Interviewer: The target is a putative pterin-4-alpha-carbinolamine dehydratase from a Microthrixaceae bacterium.

Target sequence: MNDSTDASPEEAPRRERLSDDDLRSWAADHHPWAVGTGSDRLLREYRFESFGAAMRFMAKVAPVADELDHHPKWENVHDRVAVELSTHDRGGVTELDLELARAMDRAAHEVEIGKCPLPAPVPLR

Starting minibinder sequence: SAYSDEAYRIIRRALFAFIRRERAAGREPAPDIYDRFDRFIEENPDMDPRELFRRFRDEYEREMRR

The two are predicted to dock like this:
């Protein structure tokens, strides 16, 4: 139950630029995300154990960005992915950027857990 | 790393395009395809990037169709 097709009112709050105070508070709670110098973007760099892990991360994020119709500015150099999030037509950071940032953090965690040898005991045979 | 930043961009784009085409054809990529790619790069550190990808793809396809 629940999906309204009234996109205007729901999308307007999602695309409103956050105040500088709200943005800084969010970043403080979501270390190591950082607020860019002009308070108009969020910055983070992810480091993975390998090029393949970085690609797996990007592959997990891409469909989420497509569903949001909101894509990161990112650059992959070998095992690192540098990310910049902003909503350019709003001149700053919006809730869409925060949604994408959280999805990226989840994807990175999933890539990290996929390397962990101890998620649960394997039954004996 | 043996490859330049541009070389990594080339082979990343090629692998992602290949995976997209495989899915469009109804073939889900192997769960370990990125690990396989990592190993292939490590084993061929001086190969031209486009040749590297073509050889990886050919070997991958041979293995997945057996």
């Amino acid at each position: 139950m629940n999906d309204s097709t009234d996109a205007s009112p729901e999308e307007a709050p999602r695309r409103e630029r956050l105040s500088d105070d709200d943005l800084r508070s969010w970043a403080a709670d979501h270390h190591p995300w950082a607020v860019g110098t002009g308070s108009d973007r969020l910055l983070r760099e992810y480091r993975f154990e390998s090029f393949g892990a970085a690609m797996r991360f990007m592959a997990k994020v891409a469909p989420v960005a497509d569903e949001l119709d909101h894509h990161p500015k990112w650059e992959n150099v070998h095992d690192r992915v540098a990310v910049e999030l902003s909503t350019h037509d709003r001149g700053g950071v919006t809730e869409l950027d925060l949604e994408l940032a959280r999805a990226m953090d989840r994807a990175a965690h999933e890539v990290e857990i996929g390397k962990c040898p101890l998620p649960a005991p394997v039954p004996l045979r | 790393s043996a490859y330049s930043d541009e070389a990594y961009r080339i082979i990343r784009r090629a692998l992602f395009a290949f995976i997209r085409r495989e899915r469009a054809a109804g073939r889900e990529p192997a769960p370990d395809i990125y690990d396989r790619f990592d190993r292939f790069i490590e084993e061929n550190p001086d190969m031209d990037p486009r040749e590297l990808f073509r050889r990886f793809r050919d070997e991958y396809e041979r293995e997945m169709r057996r």

Designer: Every structure and binding outcome here comes from computation, and nothing has been measured.

Interviewer: What does the replacement Y8I do in the binder's first helix?

Designer: The variant is predicted to bind far worse than the starting design, our baseline. Binder Tyr8 rests against the target's Phe51 and His78, and with isoleucine there, no reliable complex emerges. A short, branched side chain probably cannot cover those two rings as tyrosine does.

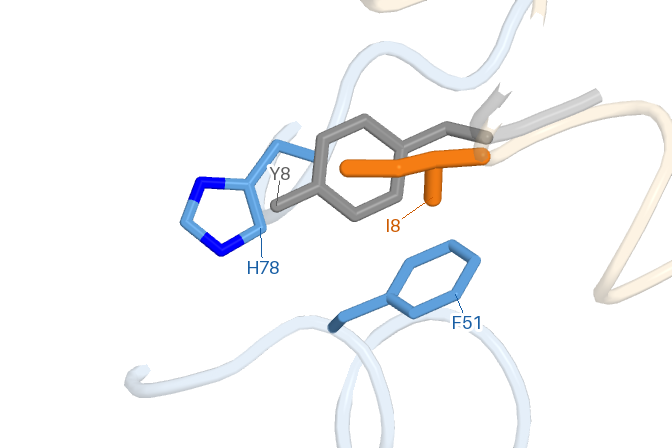
Y8I is shown near target Phe51 and His78, with the old side chain gray, the new one orange and target residues blue. Only one of the repeated predictions is pictured each time, with dashes for its possible hydrogen bonds; some don't hold up in repeat predictions, and the text doesn't count them.

Interviewer: And F37S, in the second helix?

Designer: It scores far below the baseline. Binder Phe37 lies against target Phe51 and Met55, both nonpolar. Small, polar serine would likely leave that surface uncovered, and the binder's placement becomes uncertain.

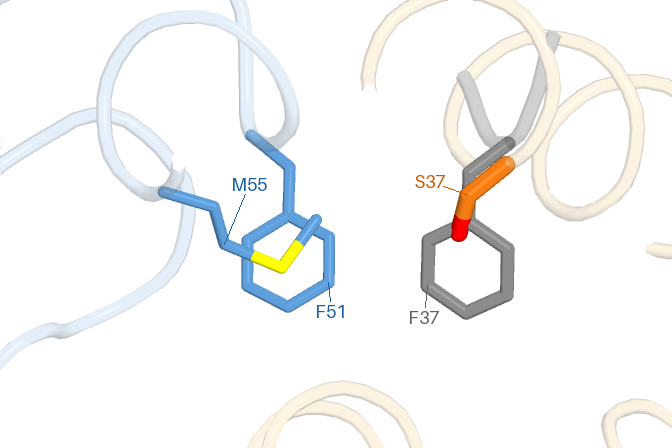
F37S is shown with target Phe51 and Met55.

Interviewer: How does Y34W fare, also in the second helix?

Designer: It is expected to reduce affinity sharply. Binder Tyr34 lies along a target helix, touching Gly52, Met55, Arg56 and Ala59. Tryptophan is also aromatic, yet gives no dependable binding mode. Its larger double ring may not match the shallow surface beside the glycine.

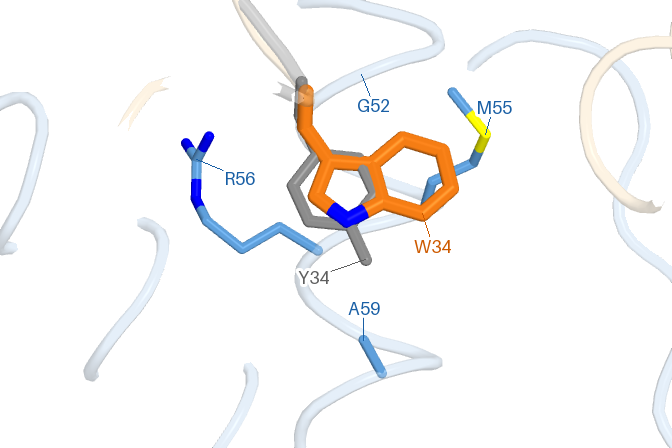
Y34W is shown with target Gly52, Met55, Arg56 and Ala59.

Interviewer: What about Y8R?

Designer: This variant is predicted to bind much worse and has no convincing position on the target. Arginine is long enough to reach, but it is flexible and charged. Together with the isoleucine result, this suggests that target Phe51 and His78 favor an aromatic partner. Tyr8 stays.

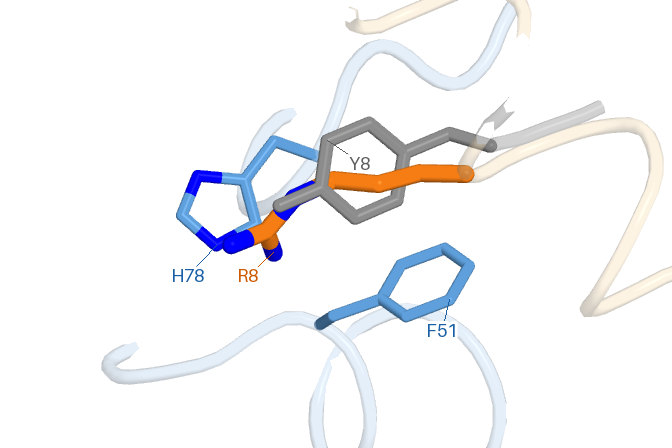
Y8R is shown with target Phe51 and His78.

Interviewer: What happens when R9F, F37L and D38N come together?

Designer: The combination falls far below the baseline's score, with no trustworthy pose. Phenylalanine cannot make binder Arg9's salt bridge to target Glu75, and leucine offers Phe51 and Met55 less surface than Phe37 does. Asparagine removes the charge from binder Asp38, which hydrogen-bonds to target Ser50 and the Gly52 backbone. Any of these could contribute.

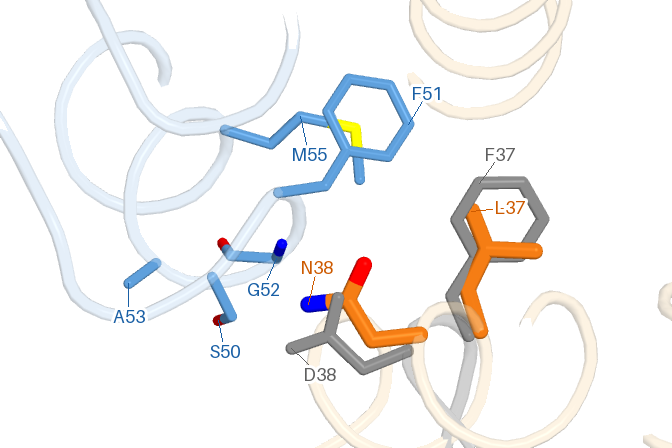
D38N and F37L are shown with target Ser50, Phe51, Gly52 and Met55.

Interviewer: And R9Y with L15Y and D38N?

Designer: A large drop in affinity is expected, and the complex is again unresolved. The binder gives up Arg9's charge, while a bulkier, more polar tyrosine replaces Leu15 against target Met55. Both combinations contain D38N, but both also alter Arg9, so neither isolates the aspartate's role.

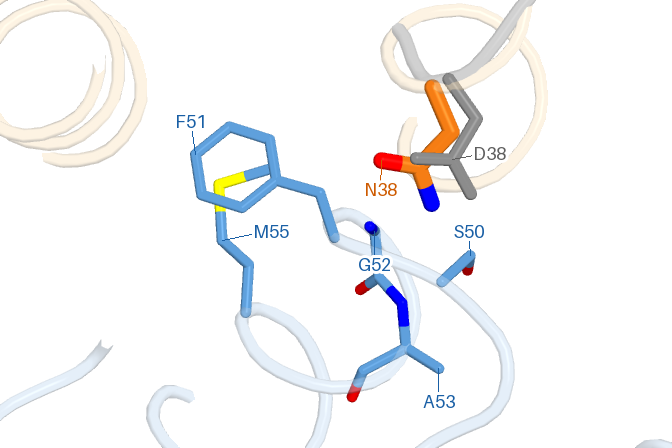
D38N is shown with target Ser50, Phe51, Gly52 and Met55.

Interviewer: How does Y34V compare?

Designer: It scores well below the baseline, and the binder finds no clear placement. Valine is probably too short to span the target from Gly52 to Ala59. Since tryptophan also does poorly, this spot seems sensitive to shape as well as hydrophobicity.

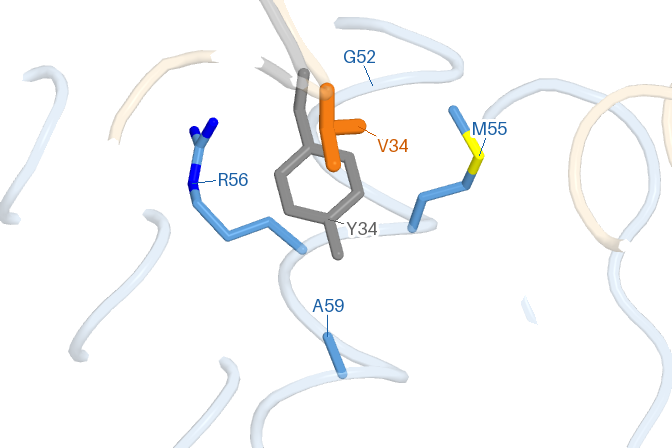
Y34V is shown with target Gly52, Met55, Arg56 and Ala59.

Interviewer: What comes of R12M, F16N and Y34F together?

Designer: Binding is predicted to be far worse, with no reliable arrangement of the chains. Binder Arg12 touches target Phe51 and Met55 and hydrogen-bonds to Asn76, a bond methionine is poorly equipped to make. F16N puts a polar amide where a ring meets target Met55 and Met58. Y34F removes only a hydroxyl, and this variant cannot tell us whether that matters.

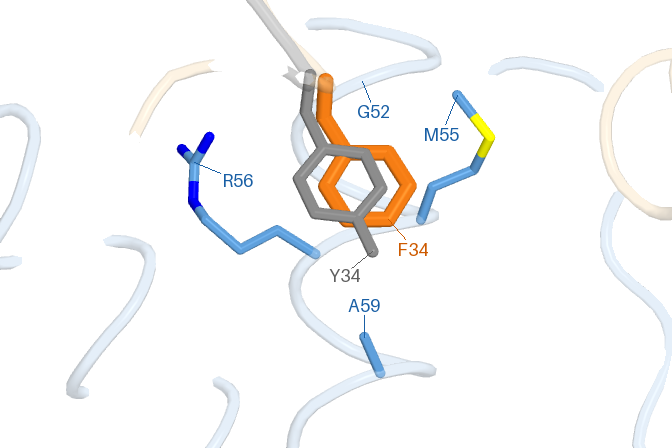
Y34F is shown with target Gly52, Met55, Arg56 and Ala59.

Interviewer: What does D5R do, near the start of the first helix?

Designer: It is expected to enhance affinity. Binder Asp5 only grazes target Val77, whereas arginine lies against it and forms a salt bridge with Glu75. Trading a negative charge for a long, positive side chain plausibly suits this acidic neighbor, although the binder also shifts position. D5R joins the baseline.

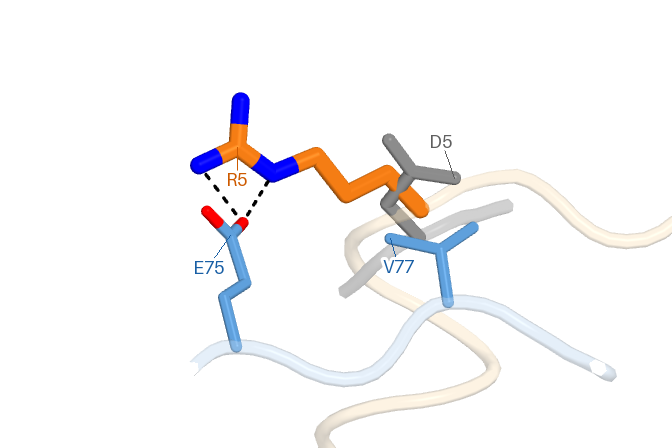
D5R is shown with target Glu75 and Val77.

Interviewer: And I33F, in the second helix?

Designer: That variant scores above the baseline and is carried forward. Neither residue consistently touches the target, so the effect seems indirect, perhaps through the packing of the binder's own helices. Binder Phe16 now reaches target Ala59, and binder Arg23 hydrogen-bonds to the Ala59 backbone and rests on Pro63. Meanwhile, binder Asp35 loses a salt bridge to target Arg56, and Phe37 loses contact with target Met55.

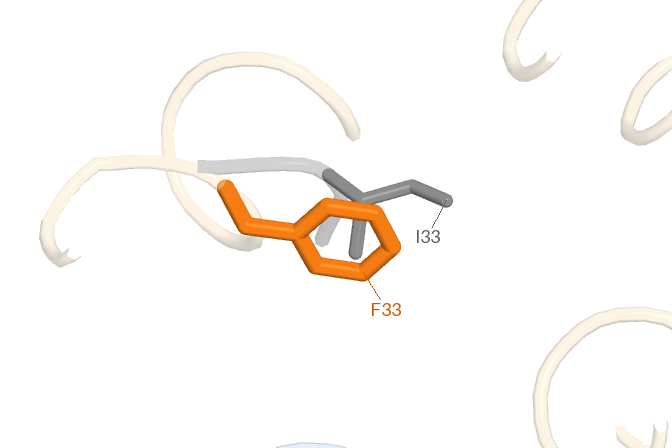
I33F is shown, with no target residue close enough to be drawn.

Interviewer: What about R23Q, in the first helix?

Designer: It is predicted to bind much worse than the new baseline. Glutamine makes no lasting contact with the target, so the hydrogen bond to the Ala59 backbone and the packing on Pro63 both disappear. Arginine's longer reach is probably what bridges the gap.

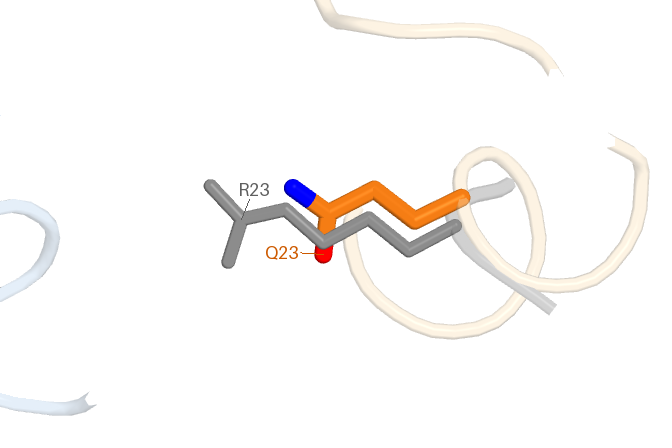
R23Q is shown, with no target residue near enough to appear.

Interviewer: How do I11F, R12Q and F16M work out along that same helix?

Designer: Together they are predicted to bind better, and all three enter the baseline. Binder Phe11 keeps isoleucine's contact with target Phe51, now with an aromatic ring. Gln12 gives up arginine's hydrogen bonds to target Asn76, but still touches it, Phe51 and Met55, and adds Met58. Met16 keeps target Met58 and Ala59 while leaving Met55.

Elsewhere, binder Leu15 gains target Phe51, Ile19 gains Ala59, and Arg20 forms a salt bridge with target Asp66. The helix may sit more snugly on this nonpolar surface, though no single replacement can be credited.

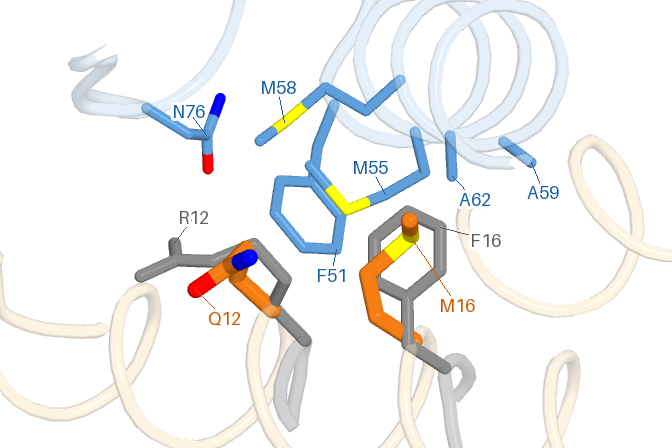
R12Q and F16M are shown with target Phe51, Met55, Met58, Ala59 and Asn76.

Interviewer: What is the effect of D38Y?

Designer: It is expected to reduce affinity greatly, and no credible pose remains. Binder Asp38 hydrogen-bonds to target Ser50 and the Gly52 backbone, at the start of a helix. A compact carboxylate suits such a site, where backbone NH groups are exposed. Tyrosine likely cannot reproduce that geometry and may crowd it.

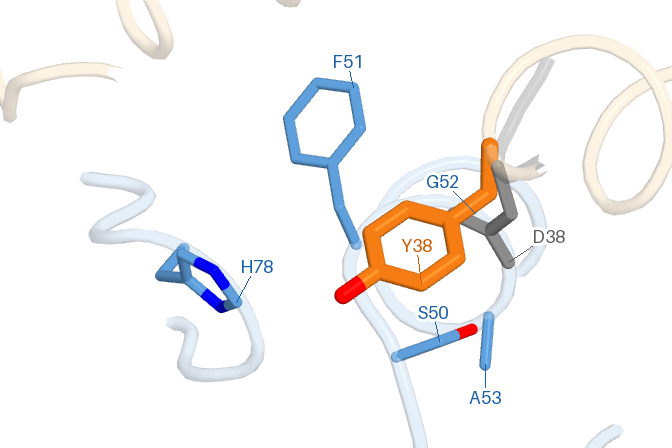
D38Y is shown with target Ser50, Phe51 and Gly52.

Interviewer: And A30P and P31E, in the binder's loop, combined with Y34G?

Designer: That set scores far below the baseline, leaving the docking uncertain. Binder Ala30 has no regular target contact, while Pro31's backbone hydrogen-bonds to target Arg56. Moving the proline could reshape the loop. Glycine removes all of Tyr34's side-chain packing on target Gly52, Met55 and Arg56 and may loosen the helix. That fits the other results at position 34, but is not isolated here.

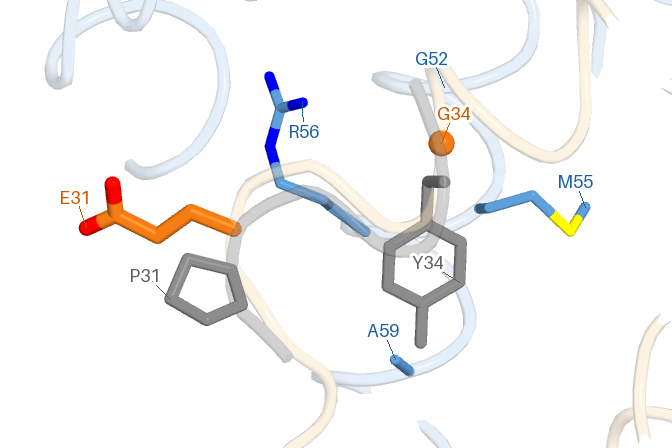
Y34G and P31E are shown with target Gly52, Met55, Arg56 and Ala59.

Interviewer: What does Y34I give?

Designer: It is predicted to bind far worse. Isoleucine still touches target Gly52, Met55 and Arg56, but other contacts change. Binder Asp38 loses both hydrogen bonds and merely rests against target Gly52, and Ile19 leaves target Ala59, although binder Asp35 regains its salt bridge to Arg56. Tyrosine's shape may help seat the helix so that Asp38 can bond.

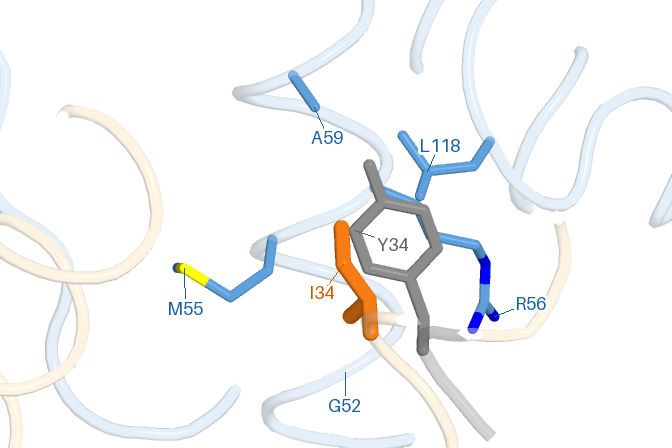
Y34I is shown with target Gly52, Met55, Arg56 and Ala59.

Interviewer: How about P31E with I41L and, in the third helix, R50E?

Designer: The variant scores about level with the baseline, which stays unchanged. Binder Glu31 preserves the hydrogen bond to target Arg56, understandably, since it uses the backbone. Leu41 only brushes target Phe51, where Ile41 packs against it. Binder position 50 makes no persistent target contact with either charge. These replacements appear tolerated as a group, though their effects could offset one another.

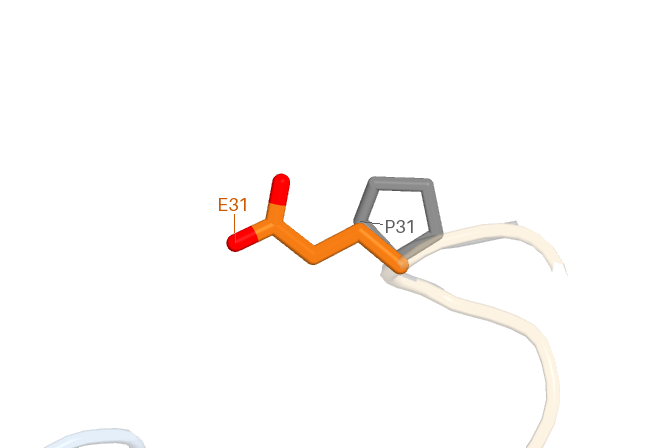
P31E is shown, with no target residue within drawing range.

Interviewer: Which design comes out best overall?

Designer: The one carrying D5R, I11F, R12Q, F16M and I33F. It is predicted to bind far better than the starting design, with a confidently modelled interface.

Its sequence is: SAYSREAYRIFQRALMAFIRRERAAGREPAPDFYDRFDRFIEENPDMDPRELFRRFRDEYEREMRR

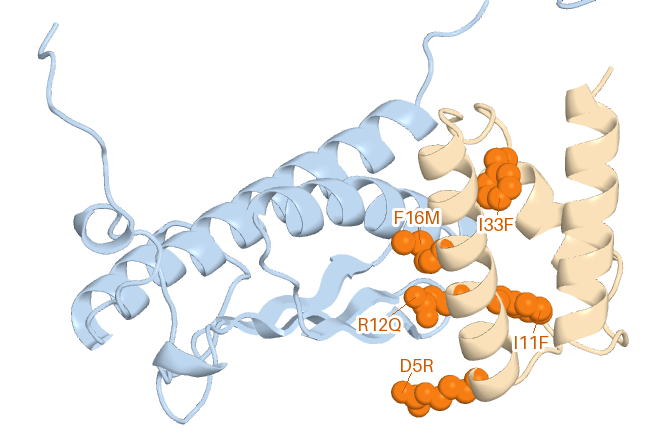
The final complex is shown with the target pale blue, the binder pale orange and the side chains that differ from the start as orange spheres.

Interviewer: So what does this target want from a binder?

Designer: The predictions favor broad, mostly nonpolar cover over target Phe51, Met55, Met58 and Ala59. Binder Tyr8, Phe11, Gln12, Leu15, Phe37 and Ile41 surround Phe51, while Met16 and Ile19 extend the cover toward Ala59. The clearest preferences are for aromatic rings at binder positions 8 and 37 and tyrosine at 34. Phe11, Gln12 and Met16 are supported only as a set, and Phe33 seems to help indirectly.

Around that patch, they favor polar side chains of the right length. Binder Asp38 meets target Ser50 and Gly52, Arg23 reaches the Ala59 backbone, and Arg20 pairs with Asp66. Arginine is also preferred to aspartate at binder position 5, where it touches target Val77, although its Glu75 salt bridge is absent from the final model.

They argue against isoleucine or arginine at binder position 8, serine at 37, a shorter side chain at 23, a bulky ring at 38, and branched aliphatic residues or tryptophan at 34.